# Redesigning a minibinder against a hemerythrin-like protein

The target is a hemerythrin-like protein from Rhodospirillales.

Target sequence: MAYLQWTENLSVGVPRMDEHHKKLVDLINQVFDAMSGDAAAAVDSVLADLLDYTRYHFAEEEKLLAACSYPDLEEHQAVHRSMVKEVLDMRSRHLDNPASVTASETLDFLSKWLMRHIIGKDLRYRPYAEPVSGGGAA

Starting binder: QEELSEEEREQLQAIMSFFGLPMELRMMLPREGGGDRERLMRIYEDLMPQFMDLFREFMEKRRQNQ

This is the structural model for those sequences.
């Protein structure tokens, strides 16, 4: 059973960005899957993988938004920087003391972190990005 | 009748925390997106069954372990 399920209502109208968002959902679900086993190792592994993938995804998303002349690109980039810092801070706390960041706390944080971004920010760029879907920067 | 194990307690906490997603979305509706209000409502409707499924699976697992 997946903790968080991606649905078509979360689509930002750009298949490549939707695939990136689905990967982030999959990483979150890996923490949930590990709660019946070695959760502390899974939390560290997922936070590391999520940081790497998030930086990649945000860079690609910002390229898309620049290519479609999204008027709020600078605001969007500032949100991305804040989100990376939040994950870095959580991972740092986990590395310092694994008991201070439980699997349930990780799931609560990451699910809200991702959904706030998609719902609160990414859906706003859909009218600008949809026309260049699949044909952005080659 | 027994108290939740530590593993069960943490799993239940994660499941109850999931309910926070539709609640946050509901708090966003008055100001977010203007013309996207209907889509936000559909996302809310997607999330509630997911929470119920998580809770049902937790209760079923616990019942099978008794």
């Amino acid at each position: 059973m997946a903790y968080l399920q991606w649905t078509e209502n979360l689509s930002v109208g750009v298949p490549r960005m939707d695939e990136h968002h689905k990967k982030l959902v999959d990483l979150i679900n890996q923490v949930f899957d590990a709660m019946s086993g070695d959760a502390a190792a899974a939390v560290d592994s997922v936070l590391a993988d999520l940081l790497d993938y998030t930086r990649y995804h945000f860079a690609e998303e910002e390229k898309l938004l620049a290519a479609c002349s999204y008027p709020d690109l600078e605001e969007h980039q500032a949100v991305h920087r804040s989100m990376v810092k939040e994950v870095l801070d959580m991972r740092s706390r986990h590395l310092d003391n694994p008991a201070s960041v439980t699997a349930s706390e990780t799931l609560d944080f990451l699910s809200k972190w991702l959904m706030r971004h998609i719902i609160g920010k990414d859906l706003r760029y859909r009218p600008y990005a949809e026309p260049v879907s699949g044909g952005g920067a080659a | 009748q027994e108290e939740l194990s530590e593993e069960e307690r943490e799993q239940l906490q994660a499941i109850m925390s999931f309910f926070g997603l539709p609640m946050e979305l509901r708090m966003m509706l008055p100001r977010e997106g203007g013309g996207d209000r209907e889509r936000l409502m559909r996302i809310y409707e997607d999330l509630m069954p997911q929470f119920m499924d998580l809770f049902r699976e937790f209760m079923e697992k616990r019942r099978q372990n008794q």

All structures and outcomes here come from computed models and their interface scores, with nothing measured by experiment.

Round 1. The binder changes A14->E + E24->F + L40->E + E57->K score far below the starting design, our first baseline. The variant has no reliable pose, so only the old contacts offer clues. Binder A14 rests against target M35 and S104, and binder L40 against target I119, largely nonpolar neighbors that may tolerate glutamate poorly. Phenylalanine at binder position 24 cannot keep the salt bridge to target R116.

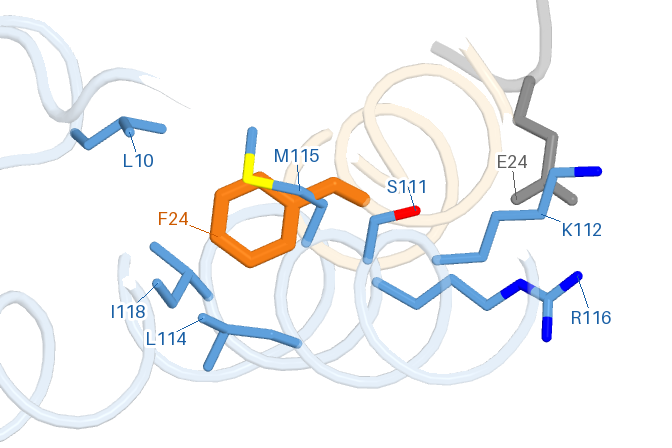
Binder E24->F, overlaid on the baseline pose near target K112 and R116, with the old side chain gray, the new one orange and target residues blue. These views use one predicted model apiece and draw its polar contacts as dashes; a bond that most other predictions lack is treated as absent in the text.

Round 2. A14->I + D46->T is computed to be strongly unfavorable, with no dependable placement. Isoleucine may crowd the spot beside target M35, while threonine may fail to reproduce binder D46's hydrogen bonds to target T7 and N9.

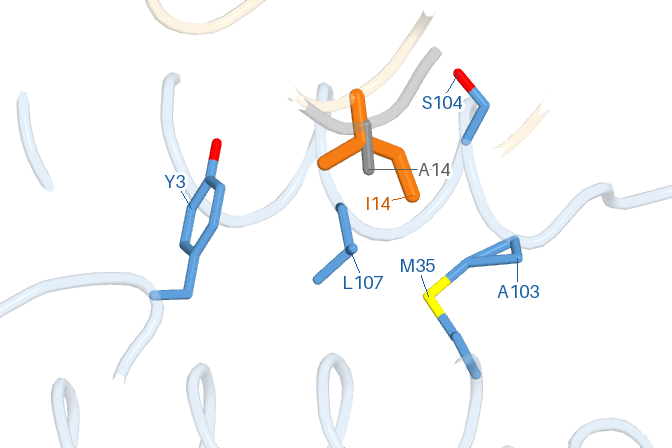
Binder A14->I among target Y3, M35, S104 and L107.

Round 3. With G20->S + L21->P + E32->Y + D36->N, the design is expected to be a much weaker binder. Its pose is uncertain. In the baseline, binder L21 lies against target S111, K112 and M115; proline offers less reach and, lacking a backbone NH, probably disturbs the first helix.

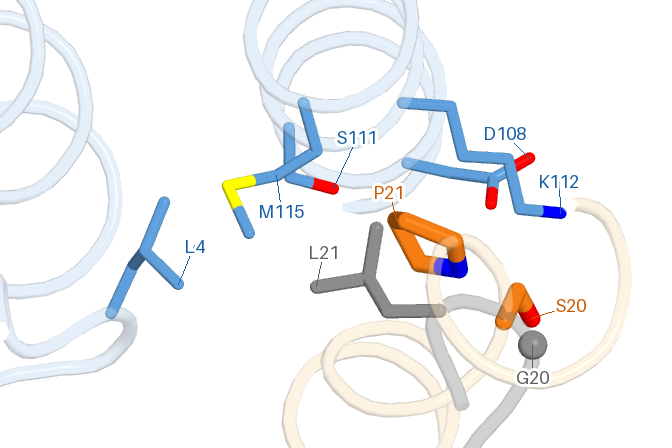
Binder G20->S + L21->P, overlaid on the baseline pose near target S111, K112 and M115.

Round 4. L21->G + E24->D + D36->E + D46->N is far inferior by the score and yields no trustworthy complex. Glycine removes the leucine that meets target M115, and the shorter aspartate at binder position 24 may struggle to reach target R116.

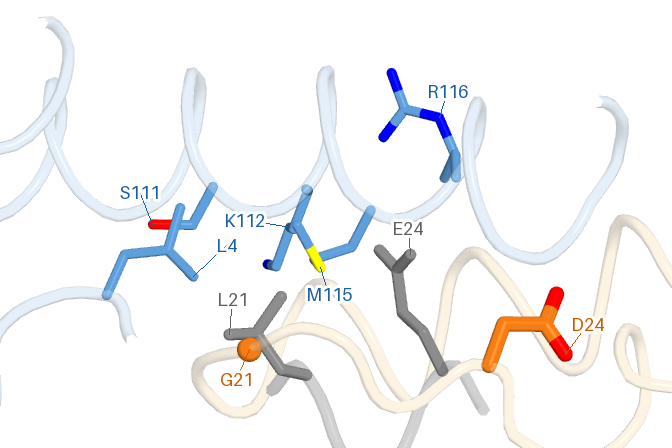
Binder L21->G + E24->D beside target K112, M115 and R116.

Round 5. E10->G + F18->M + D36->P + I43->V scores far below the baseline. The new contacts are unclear, but glycine cannot supply binder E10's hydrogen bonds to target T102 and S104. Valine also trims binder I43, which sits against the hydrophobic target residues L10 and I119.

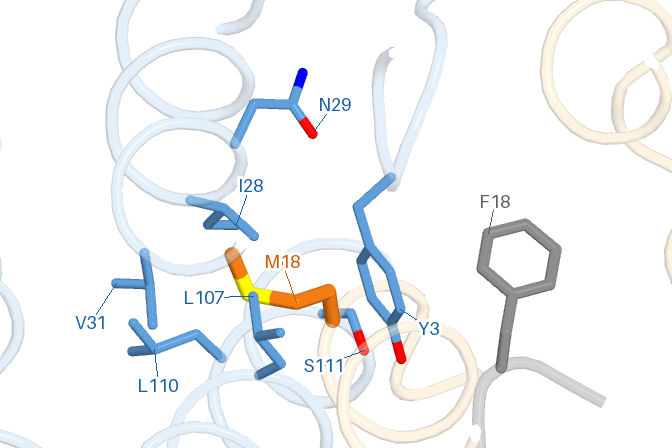
Binder F18->M, overlaid on the baseline pose near target Y3, L107 and S111.

Round 6. A much weaker binder is expected from E10->K + Q11->P + L21->H + I43->T, which cannot be placed reliably. Likely costs include a proline within the first helix and polar groups at binder positions 21 and 43, which previously met target M115 and I119 with hydrocarbon.

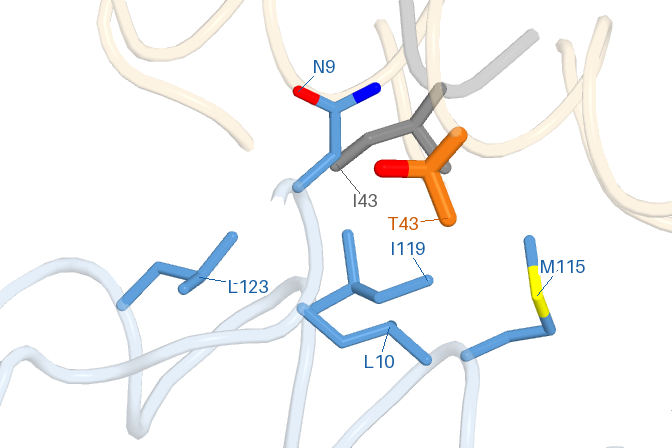
Binder I43->T beside target N9, L10 and I119.

Round 7. G20->E + R39->Q scores above the baseline, and both changes carry forward. Binder G20 only grazed target K112, whereas glutamate lies against it and forms a salt bridge, despite the negative target D108 nearby. Binder Q39 gives up a hydrogen bond to the backbone of target S11 but retains contacts with target N9 and L123, and it removes a positive charge near target R126. Better charge matching plausibly helps, though neither change is tested alone.

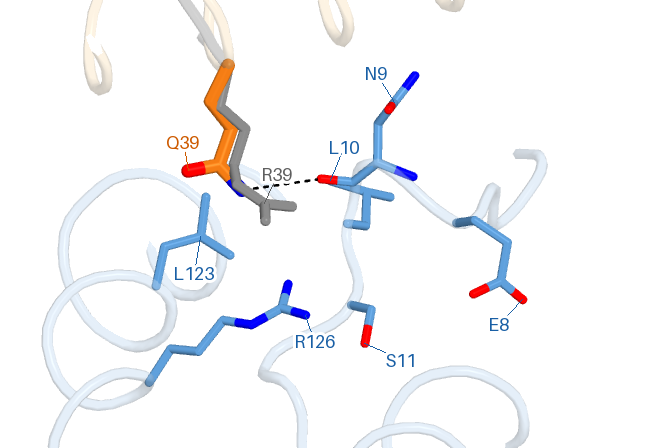
Binder R39->Q near target N9, S11, L123 and R126.

Round 8. E10->D + F18->A + D46->L + D53->A is computed to be highly unfavorable, leaving the pose unresolved. Alanine removes the binder F18 ring that contacts target Y3 and L4, and a leucine side chain cannot hydrogen-bond to target T7 and N9 as binder D46 does.

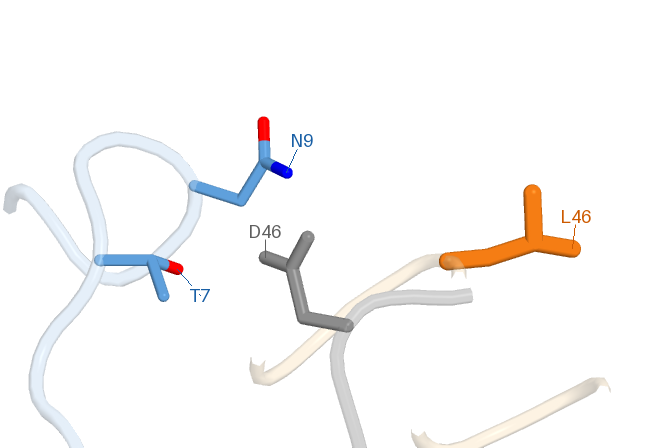
Binder D46->L, overlaid on the baseline pose beside target T7 and N9.

Round 9. E7->A + Q11->E scores about level with the baseline and is not kept. Binder position 7 loses its contact with target S36, and position 11 now only brushes target M35, suggesting that these contacts contribute little.

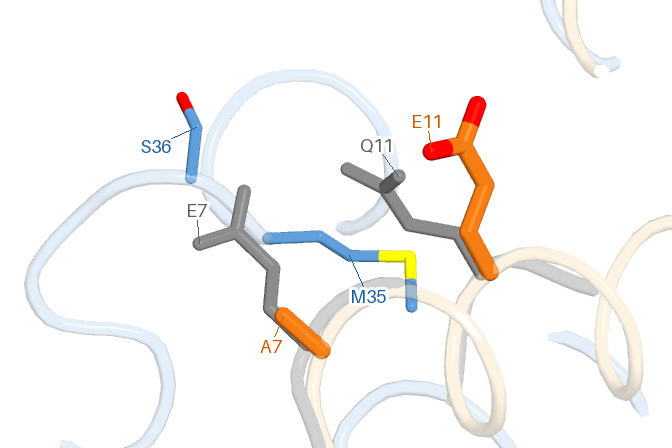
Binder E7->A + Q11->E near target M35 and S36.

Round 10. By the score, L40->G + D46->L + L54->P + E57->N is greatly inferior. No convincing pose emerges. Binder L54 normally nestles against target M1, Y3 and F32, and proline may spoil both that fit and the second helix. Binder D46's hydrogen-bonding group is also removed again.

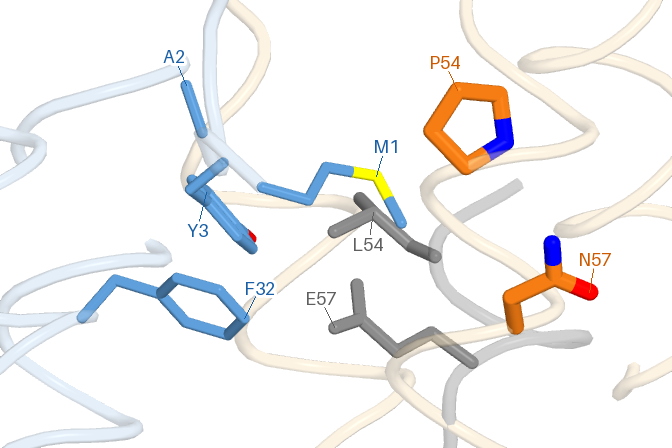
Binder L54->P + E57->N, overlaid on the baseline pose near target M1, Y3 and F32.

Round 11. S5->T + F18->I is computed to be roughly neutral, so the baseline stands. Binder position 5 stays off the target. Binder I18 still touches target Y3 and L4 but loses the backbone hydrogen bond to Y3. Binder A14 gains contacts with target Y3 and L107, which may offset this and losses elsewhere.

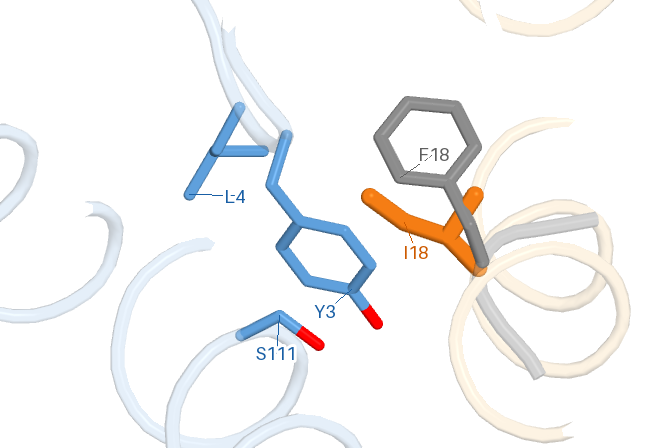
Binder F18->I beside target Y3, L4 and S111.

Round 12. A14->L + I15->L + S17->Q + F18->L scores below the baseline. Binder L14 reaches further, to target L107 and D108, yet binder positions 14 and 18 both lose backbone hydrogen bonds to target Y3. Binder E10 also loses its bond to target T102. The added bulk may shift the helix, gaining packing at the expense of polar contacts.

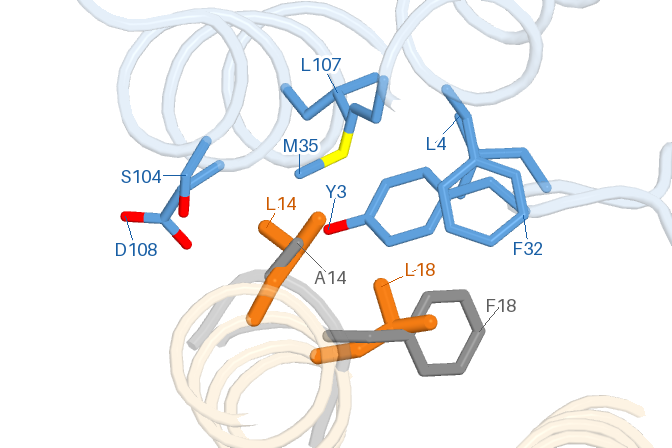
Binder A14->L + F18->L among target Y3, M35, L107 and D108.

Round 13. E7->L + Q11->E + F55->M + E57->N is expected to give a stronger binder and becomes the baseline. The contacts do not explain why. Binder L7 leaves target S36 and only skims M35, while binder E11 loosens against target M35 and grazes F32. Binder position 55 remains without a steady partner, and position 57 still meets target M1.

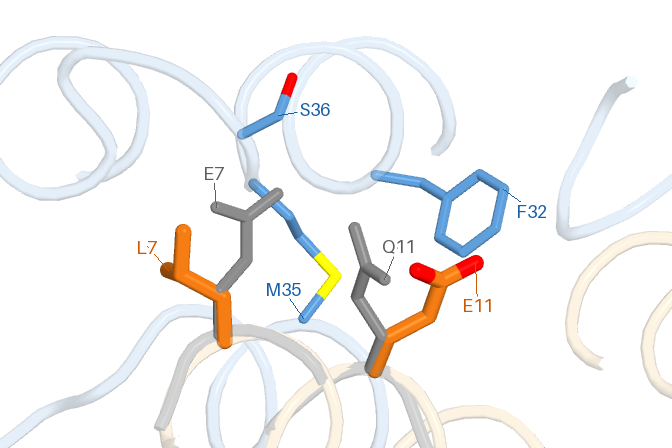
Binder E7->L + Q11->E near target F32, M35 and S36.

Round 14. A14->F + S17->Q + Q50->E + N57->F is far inferior by the score, with no credible placement. A ring may be too large where binder A14 faces target M35 and S104. Glutamate also lacks the amide donor that binder Q50 can offer the backbone of target Q5.

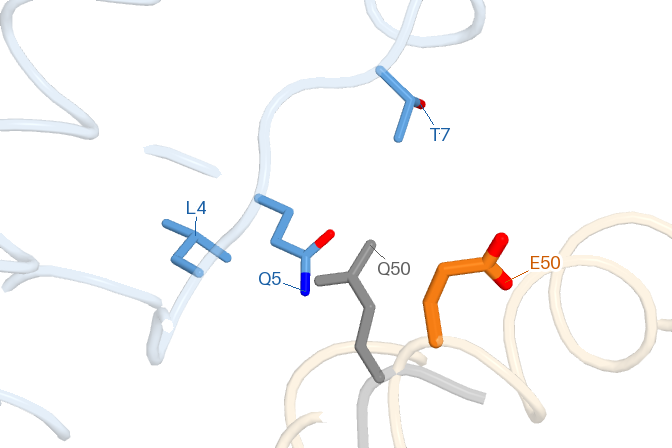
Binder Q50->E, overlaid on the baseline pose near target L4, Q5 and T7.

Round 15. F18->M + E20->G + L40->I + N65->Q is computed to be very unfavorable. Binder M18 still touches target Y3 but loses the hydrogen bond to it and the contact with target L4. Glycine erases binder E20's salt bridge to target K112 and may loosen the helix. Binder E24 picks up a bridge to that lysine, apparently without making up the losses.

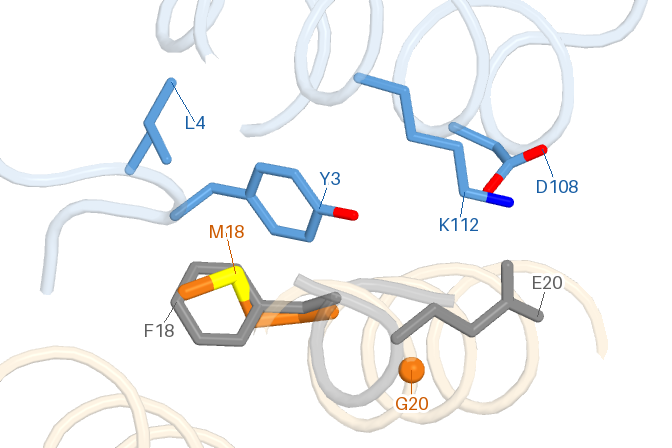
Binder F18->M + E20->G with target Y3, L4, D108 and K112.

Round 16. I15->V + F18->I is expected to make a weaker binder. Binder position 15 still only grazes target Y3. Binder I18 again loses the backbone bond to target Y3 and, unlike in round 11, also leaves target L4. Binder L47 parts from target M115 too. The effect of isoleucine may depend on the surrounding sequence, or the valine may be responsible.

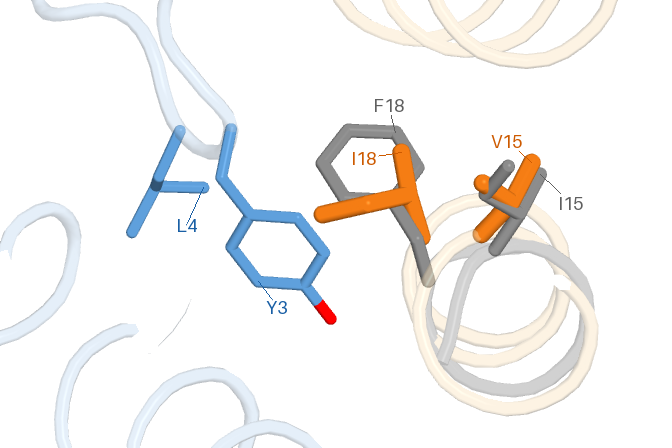
Binder I15->V + F18->I beside target Y3 and L4.

Round 17. F18->I + L25->T + Q39->H + Q50->M scores far below the baseline, and its pose is undetermined. Threonine offers target I119 less hydrophobic surface than binder L25 does. Replacing binder Q39 and Q50 also puts their hydrogen bonds to the target backbone, at N9 and Q5, at risk.

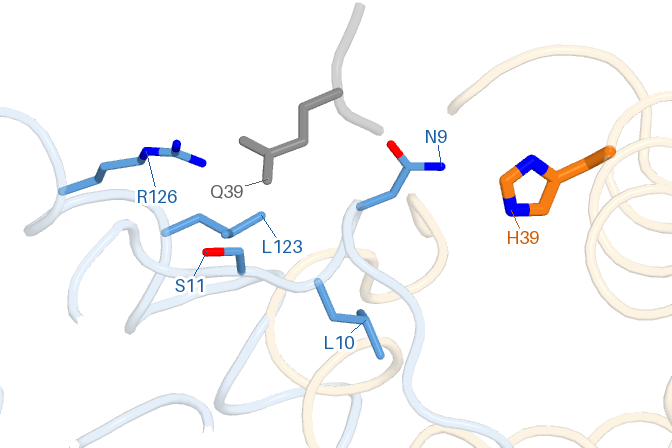
Binder Q39->H, overlaid on the baseline pose near target N9, L123 and R126.

Round 18. Q13->K + F18->I + P22->A + E32->M is superior by the score and is kept. Binder K13 settles against target S104, which glutamine only brushed, and binder E10 gains a hydrogen bond to that serine while losing contacts with target M35 and A103. Binder I18 retains only its packing against target Y3. Binder positions 22 and 32 have no steady target contact before or after, though replacing proline may stabilize the first helix. No single change can be credited.

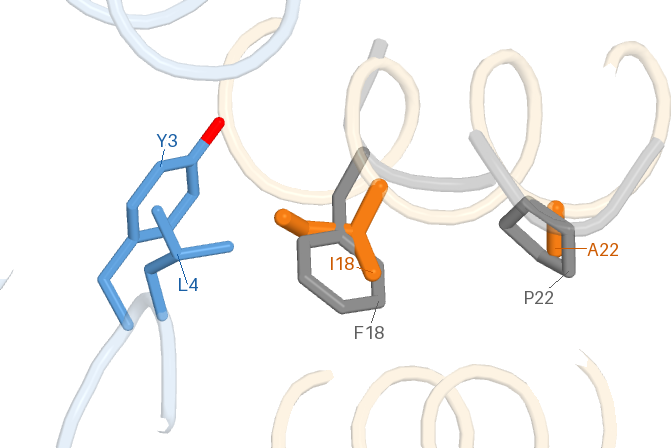
Binder F18->I + P22->A with target Y3 and L4.

The best design combines the changes from rounds 7, 13 and 18. It scores far above the start, and its interface is predicted with confidence.

Final binder: QEELSELEREELKAIMSIFELAMELRMMLPRMGGGDREQLMRIYEDLMPQFMDLMRNFMEKRRQNQ

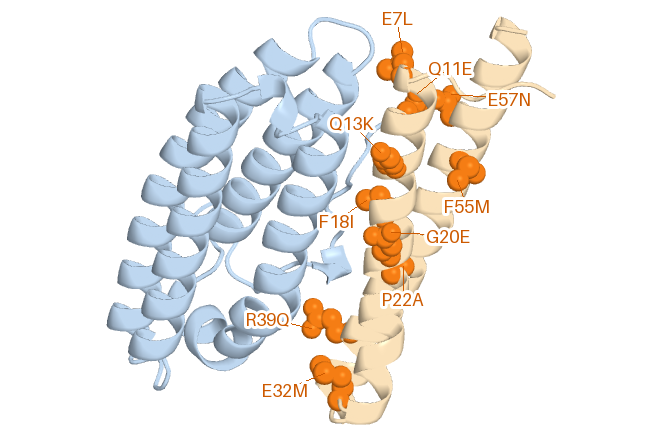
The whole final complex, with the target pale blue, the binder pale orange and side chains that differ from the start as orange spheres.

The predictions favor a binder with hydrophobic contacts on both helices: L21 against target M115, L25 and I43 against target I119, and L54 against target Y3 and F32. Binder position 14 appears to suit a small alanine, since every variant with something larger there scores lower. Binder position 18 favors a hydrophobic partner for target Y3, either phenylalanine or, in some backgrounds, isoleucine.

Around this core, the predictions favor hydrogen bonds from binder E10 to target T102 and S104, from binder D46 to target T7 and N9, and from binder Q50 to target Q5. They also favor glutamates at binder positions 20 and 24, facing target K112 and R116, and a neutral glutamine at binder position 39, near target R126. Because changes always come in groups, these preferences are inferences. On that basis, avoid introducing proline or glycine into the helices, enlarging binder position 14, making the hydrophobic contacts polar, or replacing binder D46.